Substitutions at a nanobody interface with a homing endonuclease

Our target is a homing endonuclease LAGLIDADG domain-containing protein from Thermoplasmata.

Target sequence: MIDTNTAPVIATFIDKRGCFYYRTNERGHHFHTFKISTVDASIIRLLYRLTNMGHVKENTNSNGKITYTWLVHSRSELYHLLTNVIPYLKNRRKEAEEMLEFLKYKRRQHRFTPETARAAVSRRYQPSAK

Starting nanobody, numbered sequentially along the chain: QVQLQESGGGLVQAGGSLRLSCAASGRTSSTSFMAWFRQTPGKEREFVAAIFRYLGPALYADSVKGRLTISRGNAKNTVSLQMNVLKPDDTAVYYCAAGEGLRDKNYAYWGQGTQVTVSS

Predicted starting complex, target first:
Amino acid sequence: MIDTNTAPVIATFIDKRGCFYYRTNERGHHFHTFKISTVDASIIRLLYRLTNMGHVKENTNSNGKITYTWLVHSRSELYHLLTNVIPYLKNRRKEAEEMLEFLKYKRRQHRFTPETARAAVSRRYQPSAK
Amino acid sequence: QVQLQESGGGLVQAGGSLRLSCAASGRTSSTSFMAWFRQTPGKEREFVAAIFRYLGPALYADSVKGRLTISRGNAKNTVSLQMNVLKPDDTAVYYCAAGEGLRDKNYAYWGQGTQVTVSS
């Protein structure tokens, strides 16, 4: 869905309106999300259509104002999104790169299951990127 | 390519507080994390806390959780370590480090260290 024709368009919206959030609960568990919020529903529907990722939410404040949010928090979806758009980002590139590293960190925390650890030892596992 | 300068060490009484600071200069864009480690004579260097450079969360060793707080400083490329309820066991040389990943890939850049001494 994301290709060289759509990635620059998505990156433009991320540069302008992207929000990168992290939360740590009381037990020390870390959570992440990425979102774009706006009153313009057409932008949110376009982002969802171009990516086929995440969900769309509406929020109505006490004054009746409606805000639409495209929200991506799945690790696999967000990893795919960021990997494809980072080359086209300007203002938000560092924040996106940082979230990508965080997603790798979270994956690596669970990588050394008994099965994975045995495989890594036998193959001399090393990540190709530092 | 990245230079790290610690400050804020010193002598403090048990139960007291101390704030360490670390400023990074040079090609800081190549590092994703800044961290604090500590070392007592005759022991291996011990991880204390790390934080992602921009928005990512703080991470802590279990031994310091709740008492020590790492945060980004107001100045660009600065981190601090707020140390509360200090114990004699916290006595060590504290090192600032910067690197590209948390897992067994090394922090490539290290400061010279700052001594923290907690008296009983």
């Amino acid at each position: 869905m994301i290709d060289t024709n759509t990635a620059p368009v998505i990156a433009t919206f991320i540069d302008k309106r992207g929000c990168f959030y992290y939360r740590t609960n009381e037990r020390g568990h870390h959570f992440h999300t990425f979102k774009i919020s706006t009153v313009d529903a057409s932008i949110i529907r376009l982002l969802y259509r171009l990516t086929n990722m995440g969900h769309v939410k509406e929020n109505t404040n006490s004054n009746g104002k409606i805000t639409y949010t495209w929200l991506v928090h799945s690790r696999s979806e967000l990893y795919h999104l960021l990997t494809n758009v980072i080359p086209y980002l300007k203002n938000r590139r560092k924040e996106a790169e940082e979230m990508l590293e965080f997603l790798k960190y979270k994956r690596r925390q669970h990588r050394f299951t008994p099965e994975t650890a045995r495989a890594a030892v036998s193959r001399r596992y090393q990540p190709s990127a530092k | 390519q990245v230079q790290l300068q610690e400050s804020g060490g010193g002598l403090v009484q048990a139960g007291g507080s101390l704030r360490l600071s670390c400023a990074a200069s040079g090609r800081t864009s190549s590092t994703s994390f800044m961290a604090w480690f500590r070392q007592t004579p005759g022991k291996e260097r011990e991880f204390v806390a790390a934080i992602f450079r921009y928005l990512g969360p703080a991470l802590y060793a279990d031994s310091v959780k709740g008492r020590l707080t790492i945060s980004r400083g107001n100045a660009k490329n600065t981190v601090s370590l707020q140390m509360n309820v200090l114990k004699p066991d916290d006595t060590a040389v504290y090192y600032c480090a910067a690197g590209e990943g948390l897992r067994d890939k090394n922090y490539a850049y290290w400061g010279q260290g700052t001594q923290v001494t907690v008296s009983s």

All the structures and effects that follow are predicted by a model, and none has been checked by experiment.

We begin with R53G in the nanobody's CDR2 loop, where the arginine makes a backbone hydrogen bond to target E98. The result is a large predicted loss. The model cannot place this mutant reliably, and since glycine still has a backbone to offer, the contact alone doesn't explain why. Perhaps the loop becomes too flexible. The starting design remains our baseline, the best design so far.

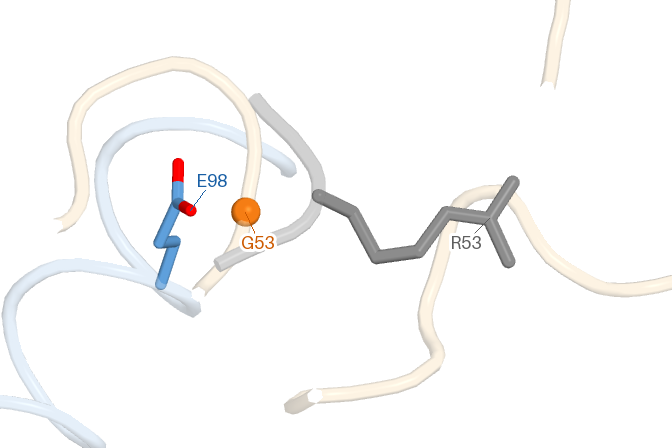
R53G on the earlier pose near target E98, with the old side chain in gray, the new residue in orange and the target in blue. Throughout, dashed lines are the polar contacts of just the one model drawn; a bond that most other predictions lack is treated as absent in the text.

Next comes L55I+P57S, also in CDR2. L55 rests against target Y22 and E95, and P57 against target Y22, H30 and F102. This mutant is superior by the score and becomes the baseline. The nanobody shifts, so that I55 meets target F20, E95, E98 and M99 and retains the backbone bond to E98, while S57 touches only target Y22. CDR1 also picks up contacts with target K94 and E98. Reaching the hydrophobic F20 and M99 may help, but we can't divide the credit between the two substitutions.

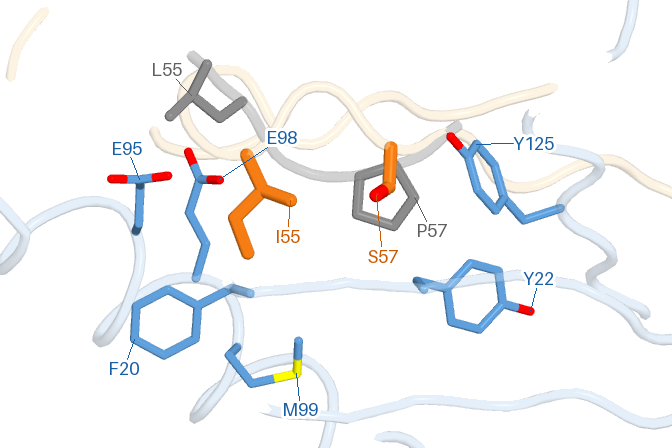
L55I+P57S, with the old binder laid onto the new pose, near target F20, Y22, E95, E98 and M99.

I55V+S57R revisits both positions, replacing the isoleucine that reaches target F20 and M99 and the serine beside target Y22. The predicted effect is strongly negative. No dependable binding arrangement emerges. Valine may fill too little space, or arginine may need too much.

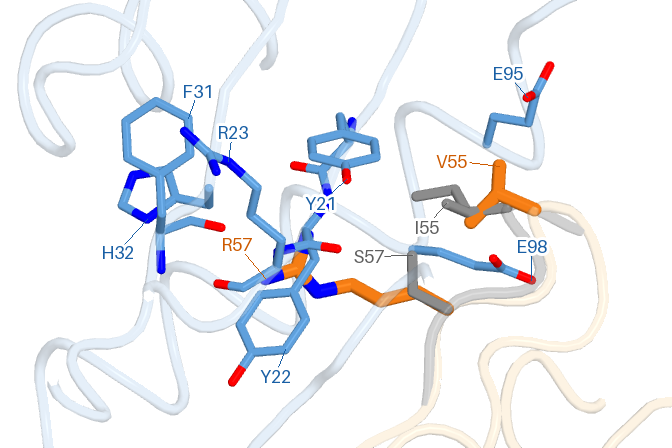
I55V+S57R on the earlier pose, near target Y21, Y22, H32, E95 and E98.

In F52K+Y54F, we change two aromatic residues of CDR2. F52 lies against target E98 and F102, while Y54 contacts target K94, E95 and E98 and has a backbone bond to E98. This mutant is expected to be a much weaker binder. Its position on the target is uncertain. Burying a lysine's charge could be costly, though the missing tyrosine hydroxyl might matter too.

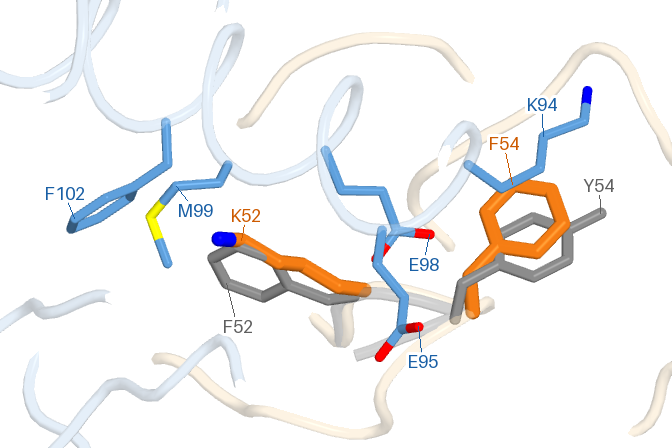
F52K+Y54F on the earlier pose, near target K94, E95, E98, M99 and F102.

F52R changes only the phenylalanine that lies against target E98 and F102. By the score, it is far inferior to the baseline. The model finds no convincing complex. A positive charge might seem suited to a nearby glutamate, but there is probably too little room here for a long side chain that needs solvation.

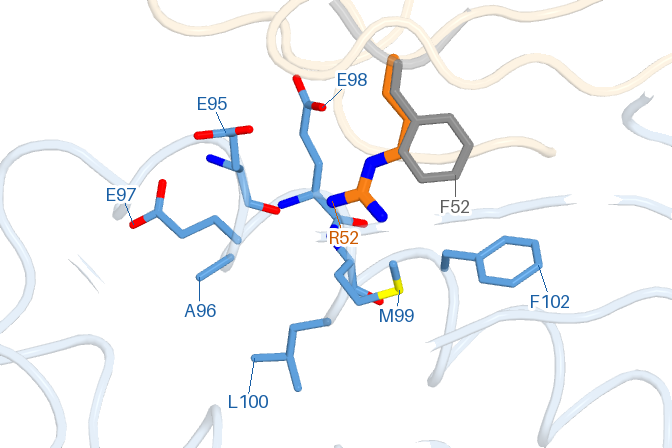
F52R on the earlier pose, beside target E95, E98, M99 and F102.

Now we move to CDR3 for L102P. The nanobody's L102 leans on two aromatic residues of a target helix, F102 and Y105. Here we get a large predicted loss. The complex can no longer be modelled with confidence, plausibly because proline both removes the leucine's reach and constrains the loop's backbone.

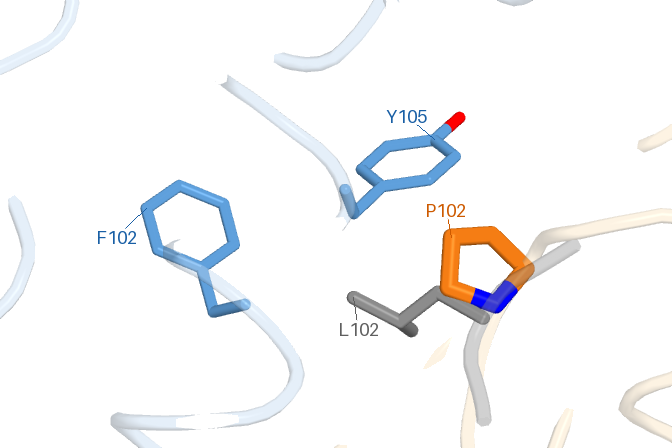
L102P on the earlier pose, facing target F102 and Y105.

Back in CDR2, F52H+S57I replaces the ring touching target E98 and F102 and the serine touching target Y22. The predicted effect is negative, and large. We have no trustworthy structure to read, so either the more polar ring at 52 or the added bulk at 57 could be responsible.

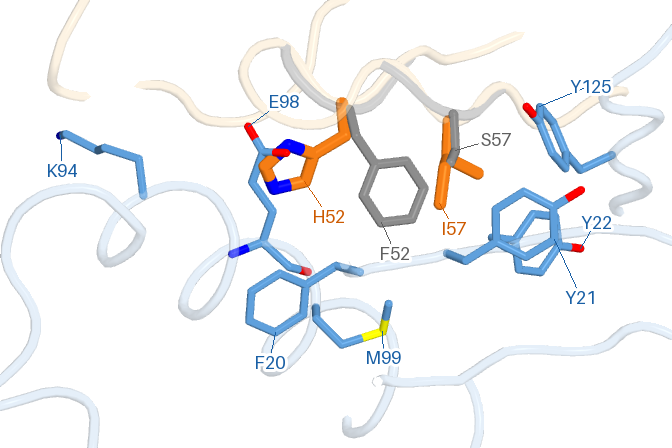
F52H+S57I on the earlier pose, near target F20, Y21, Y22, K94, E98 and M99.

F52G removes the side chain that contacts target E98 and F102 altogether. This brings a large predicted gain, and F52G joins L55I+P57S in the baseline. Glycine itself only grazes those residues, but the nanobody settles differently. Its F33 reaches target F102, its I55 reaches target Y21, and its G56 makes a backbone bond to target E98, while a few contacts from its S29, S32 and Y54 go. Nanobody S57 now hydrogen-bonds to target H32 and E98. The likely lesson is that the phenylalanine, despite its own contacts, keeps its neighbors from seating well.

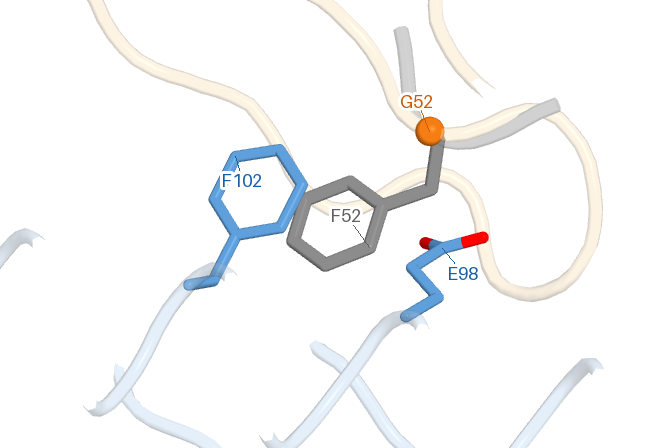
F52G beside target E98 and F102.

S57P restores the original proline. The serine it replaces sits against target Y22, E98 and F102, with hydrogen bonds to H32 and E98 and a backbone bond to E98. The mutant is inferior by the score. Proline touches target Y22, H30 and F102 in a shifted pose but makes none of those bonds, and nanobody A58 and L102 lose their backbone bonds to the target as well. With neither a hydroxyl nor a backbone NH, proline probably gives up more than a few new contacts elsewhere can repay.

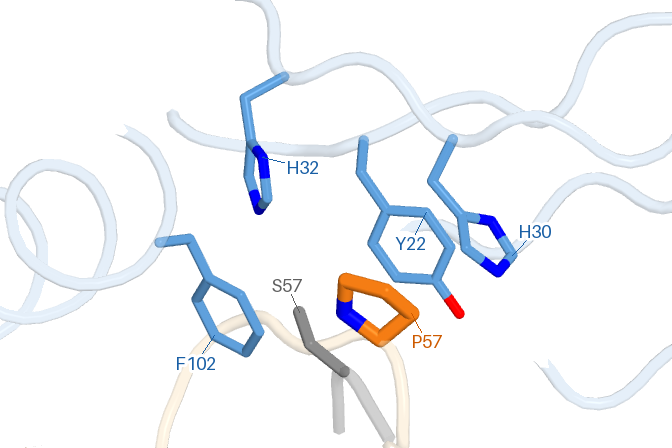
S57P, with the old binder laid onto the new pose, near target Y22, H30, H32 and F102.

S57I+D104P changes that same serine, the partner of target H32 and E98, along with a CDR3 aspartate that just brushes target P127 and S128. We expect a weaker binder. I57 contacts target Y22, H32, M99 and F102 and keeps the backbone bond to E98, but the side-chain hydrogen bonds are gone. P104 makes no lasting contact, and nanobody I55 loses target Y21. The missing hydroxyl is a reasonable suspect, although proline could also disturb CDR3.

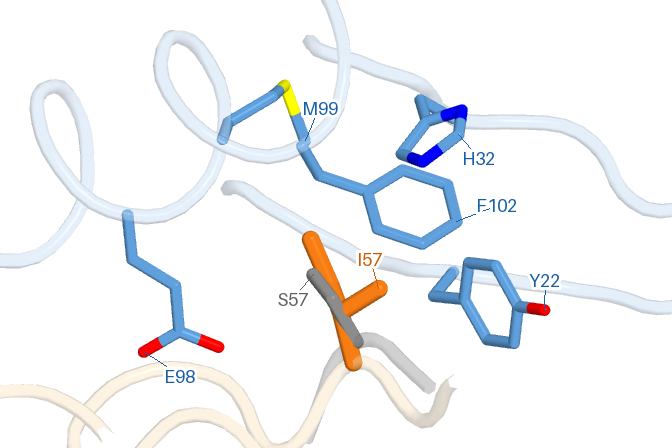
The S57I substitution of S57I+D104P, among target Y22, H32, E98, M99 and F102.

With L102T, we replace a leucine that now lies against target E101, F102 and Y105 and makes a backbone bond to E101. The predicted effect is negative. Threonine holds no steady contact with the target, the pose moves, and nanobody F33 comes away from target E98. A short, polar side chain seems unable to cover this aromatic patch as leucine does.

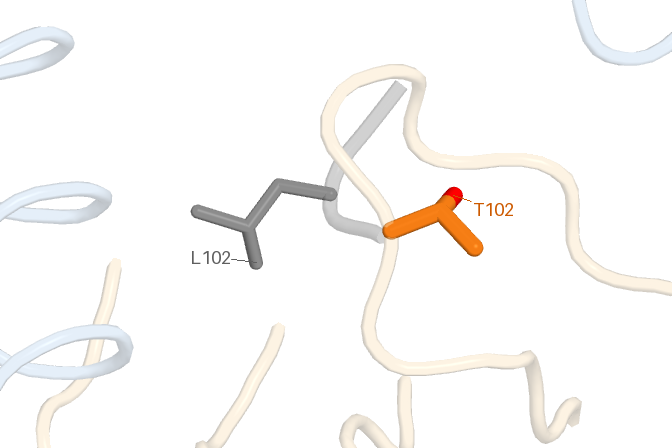
L102T, with the old binder laid onto the new pose and no target residue near enough to draw.

Consider I55T+G56L. I55 nestles among target F20, Y21, E95, E98 and M99, and both it and G56 make backbone bonds to target E98. The pair gives a large predicted loss. T55 adds a hydrogen bond to target E98 but loses Y21 and M99, and L56 scarcely reaches target Y22 and E98. As the nanobody shifts, its S57 loses its hold on target E98. Reduced hydrophobic packing at 55, a loop distorted by replacing glycine, or both could account for this.

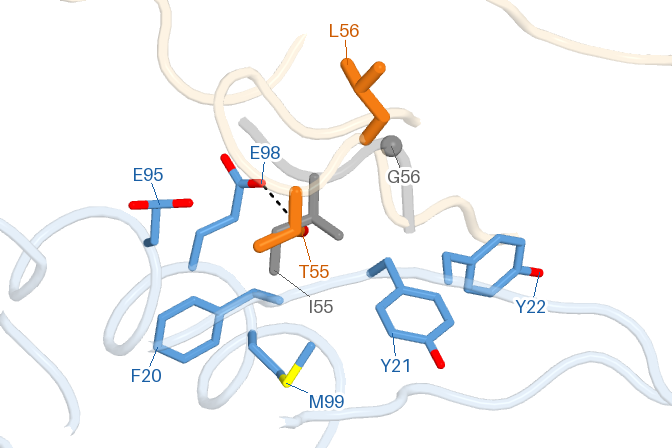
I55T+G56L near target F20, Y21, Y22, E95, E98 and M99.

G52F+S57V puts phenylalanine back where glycine skims target E98 and F102, and replaces the serine bonded to target H32 and E98. By the score, this mutant is far inferior. It has no reliable placement on the target. That fits the idea that bulk at 52 and a missing hydroxyl at 57 are both unfavorable, though their shares are unknown.

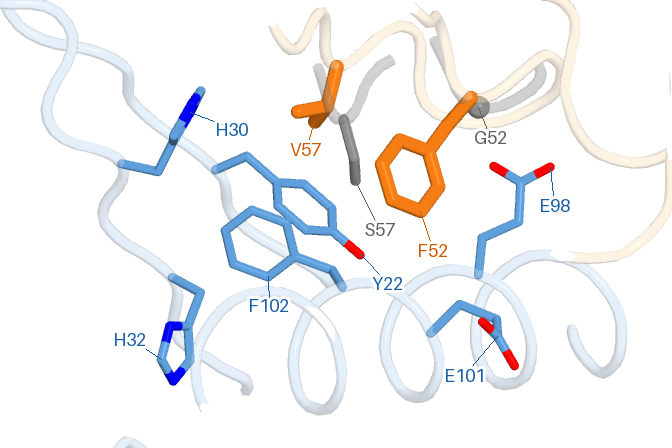
G52F+S57V near target Y22, H30, H32, E98, E101 and F102.

I55L+S57I alters the isoleucine beside target F20, Y21 and M99, together with the serine that bonds to target H32 and E98. The outcome is a predicted loss. L55 keeps most of the isoleucine's contacts, but in the shifted pose I57 touches only target Y22 and F102, with no hydrogen bonds. Backbone bonds from nanobody A58 to target Y22 and from nanobody L102 to target E101 also disappear. The contacts suggest that position 57 is the costlier change.

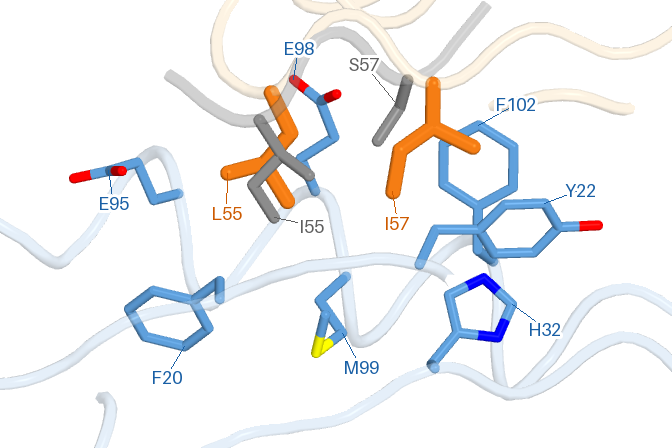
I55L+S57I among target F20, Y22, H32, E95, E98, M99 and F102.

Now take I55L alone, at the residue that contacts target F20, Y21, E95, E98 and M99. The predicted effect is essentially neutral, and the baseline keeps isoleucine. Leucine retains the backbone bond to target E98 and all those neighbors except Y21. Either side chain seems to fit, which points to S57I as the source of the previous loss and hints that P57S mattered more in the early gain.

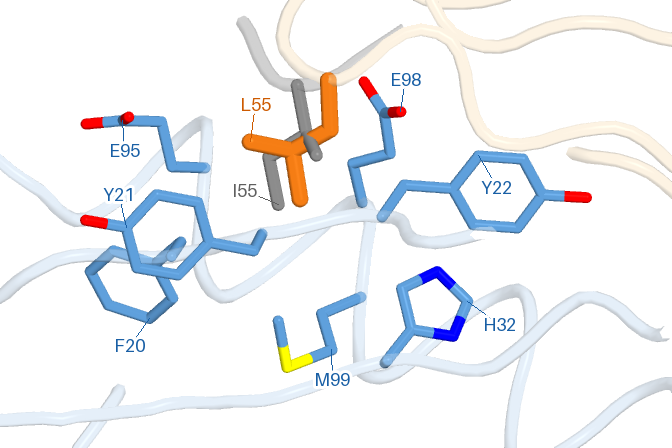
I55L among target F20, Y21, Y22, H32, E95, E98 and M99.

I55Y puts an aromatic ring where isoleucine meets target F20, Y21, E95, E98 and M99. This mutant is expected to bind much more weakly. Tyrosine keeps most of that packing and forms a hydrogen bond to target H32, but loses target E95 and the backbone bond to E98. The pose shifts, and nanobody S57 gives up its own bond to target H32 and its packing against E98. The larger ring probably displaces the loop and competes with the serine.

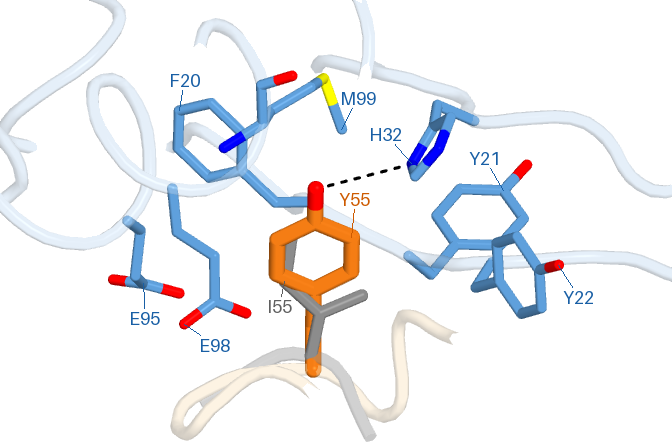
I55Y among target F20, Y21, Y22, H32, E95, E98 and M99.

The best design overall is therefore F52G+L55I+P57S. It is far superior to the start by the score, and its interface is predicted with confidence.

Final sequence: QVQLQESGGGLVQAGGSLRLSCAASGRTSSTSFMAWFRQTPGKEREFVAAIGRYIGSALYADSVKGRLTISRGNAKNTVSLQMNVLKPDDTAVYYCAAGEGLRDKNYAYWGQGTQVTVSS

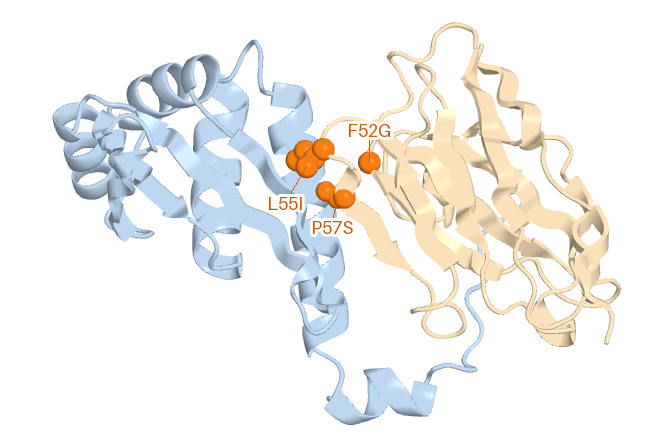
The whole final complex, with the target in pale blue, the nanobody in pale orange and the side chains that differ from the start as orange spheres.

So what does this target want from a binder? The predictions favor a CDR2 loop that closes around target E98, with backbone hydrogen bonds from nanobody residues 53 through 57. They favor glycine at 52, apparently to make room, and isoleucine or leucine at 55, against target F20 and M99. At 57 they favor serine, which bonds to target H32 and E98 while its neighbor A58 holds target Y22. Nanobody F33, L59 and L102 together cover the target helix at E101, F102 and Y105, with leucine preferred over threonine or proline at 102.

The predictions argue against large or charged side chains at nanobody position 52, glycine at 53, tyrosine at 55, and proline or larger hydrophobic residues at 57. Keeping G56 also looks prudent, although it was changed only as part of a pair. In these models, a small residue that lets the whole loop settle can be worth more than a large one with contacts of its own.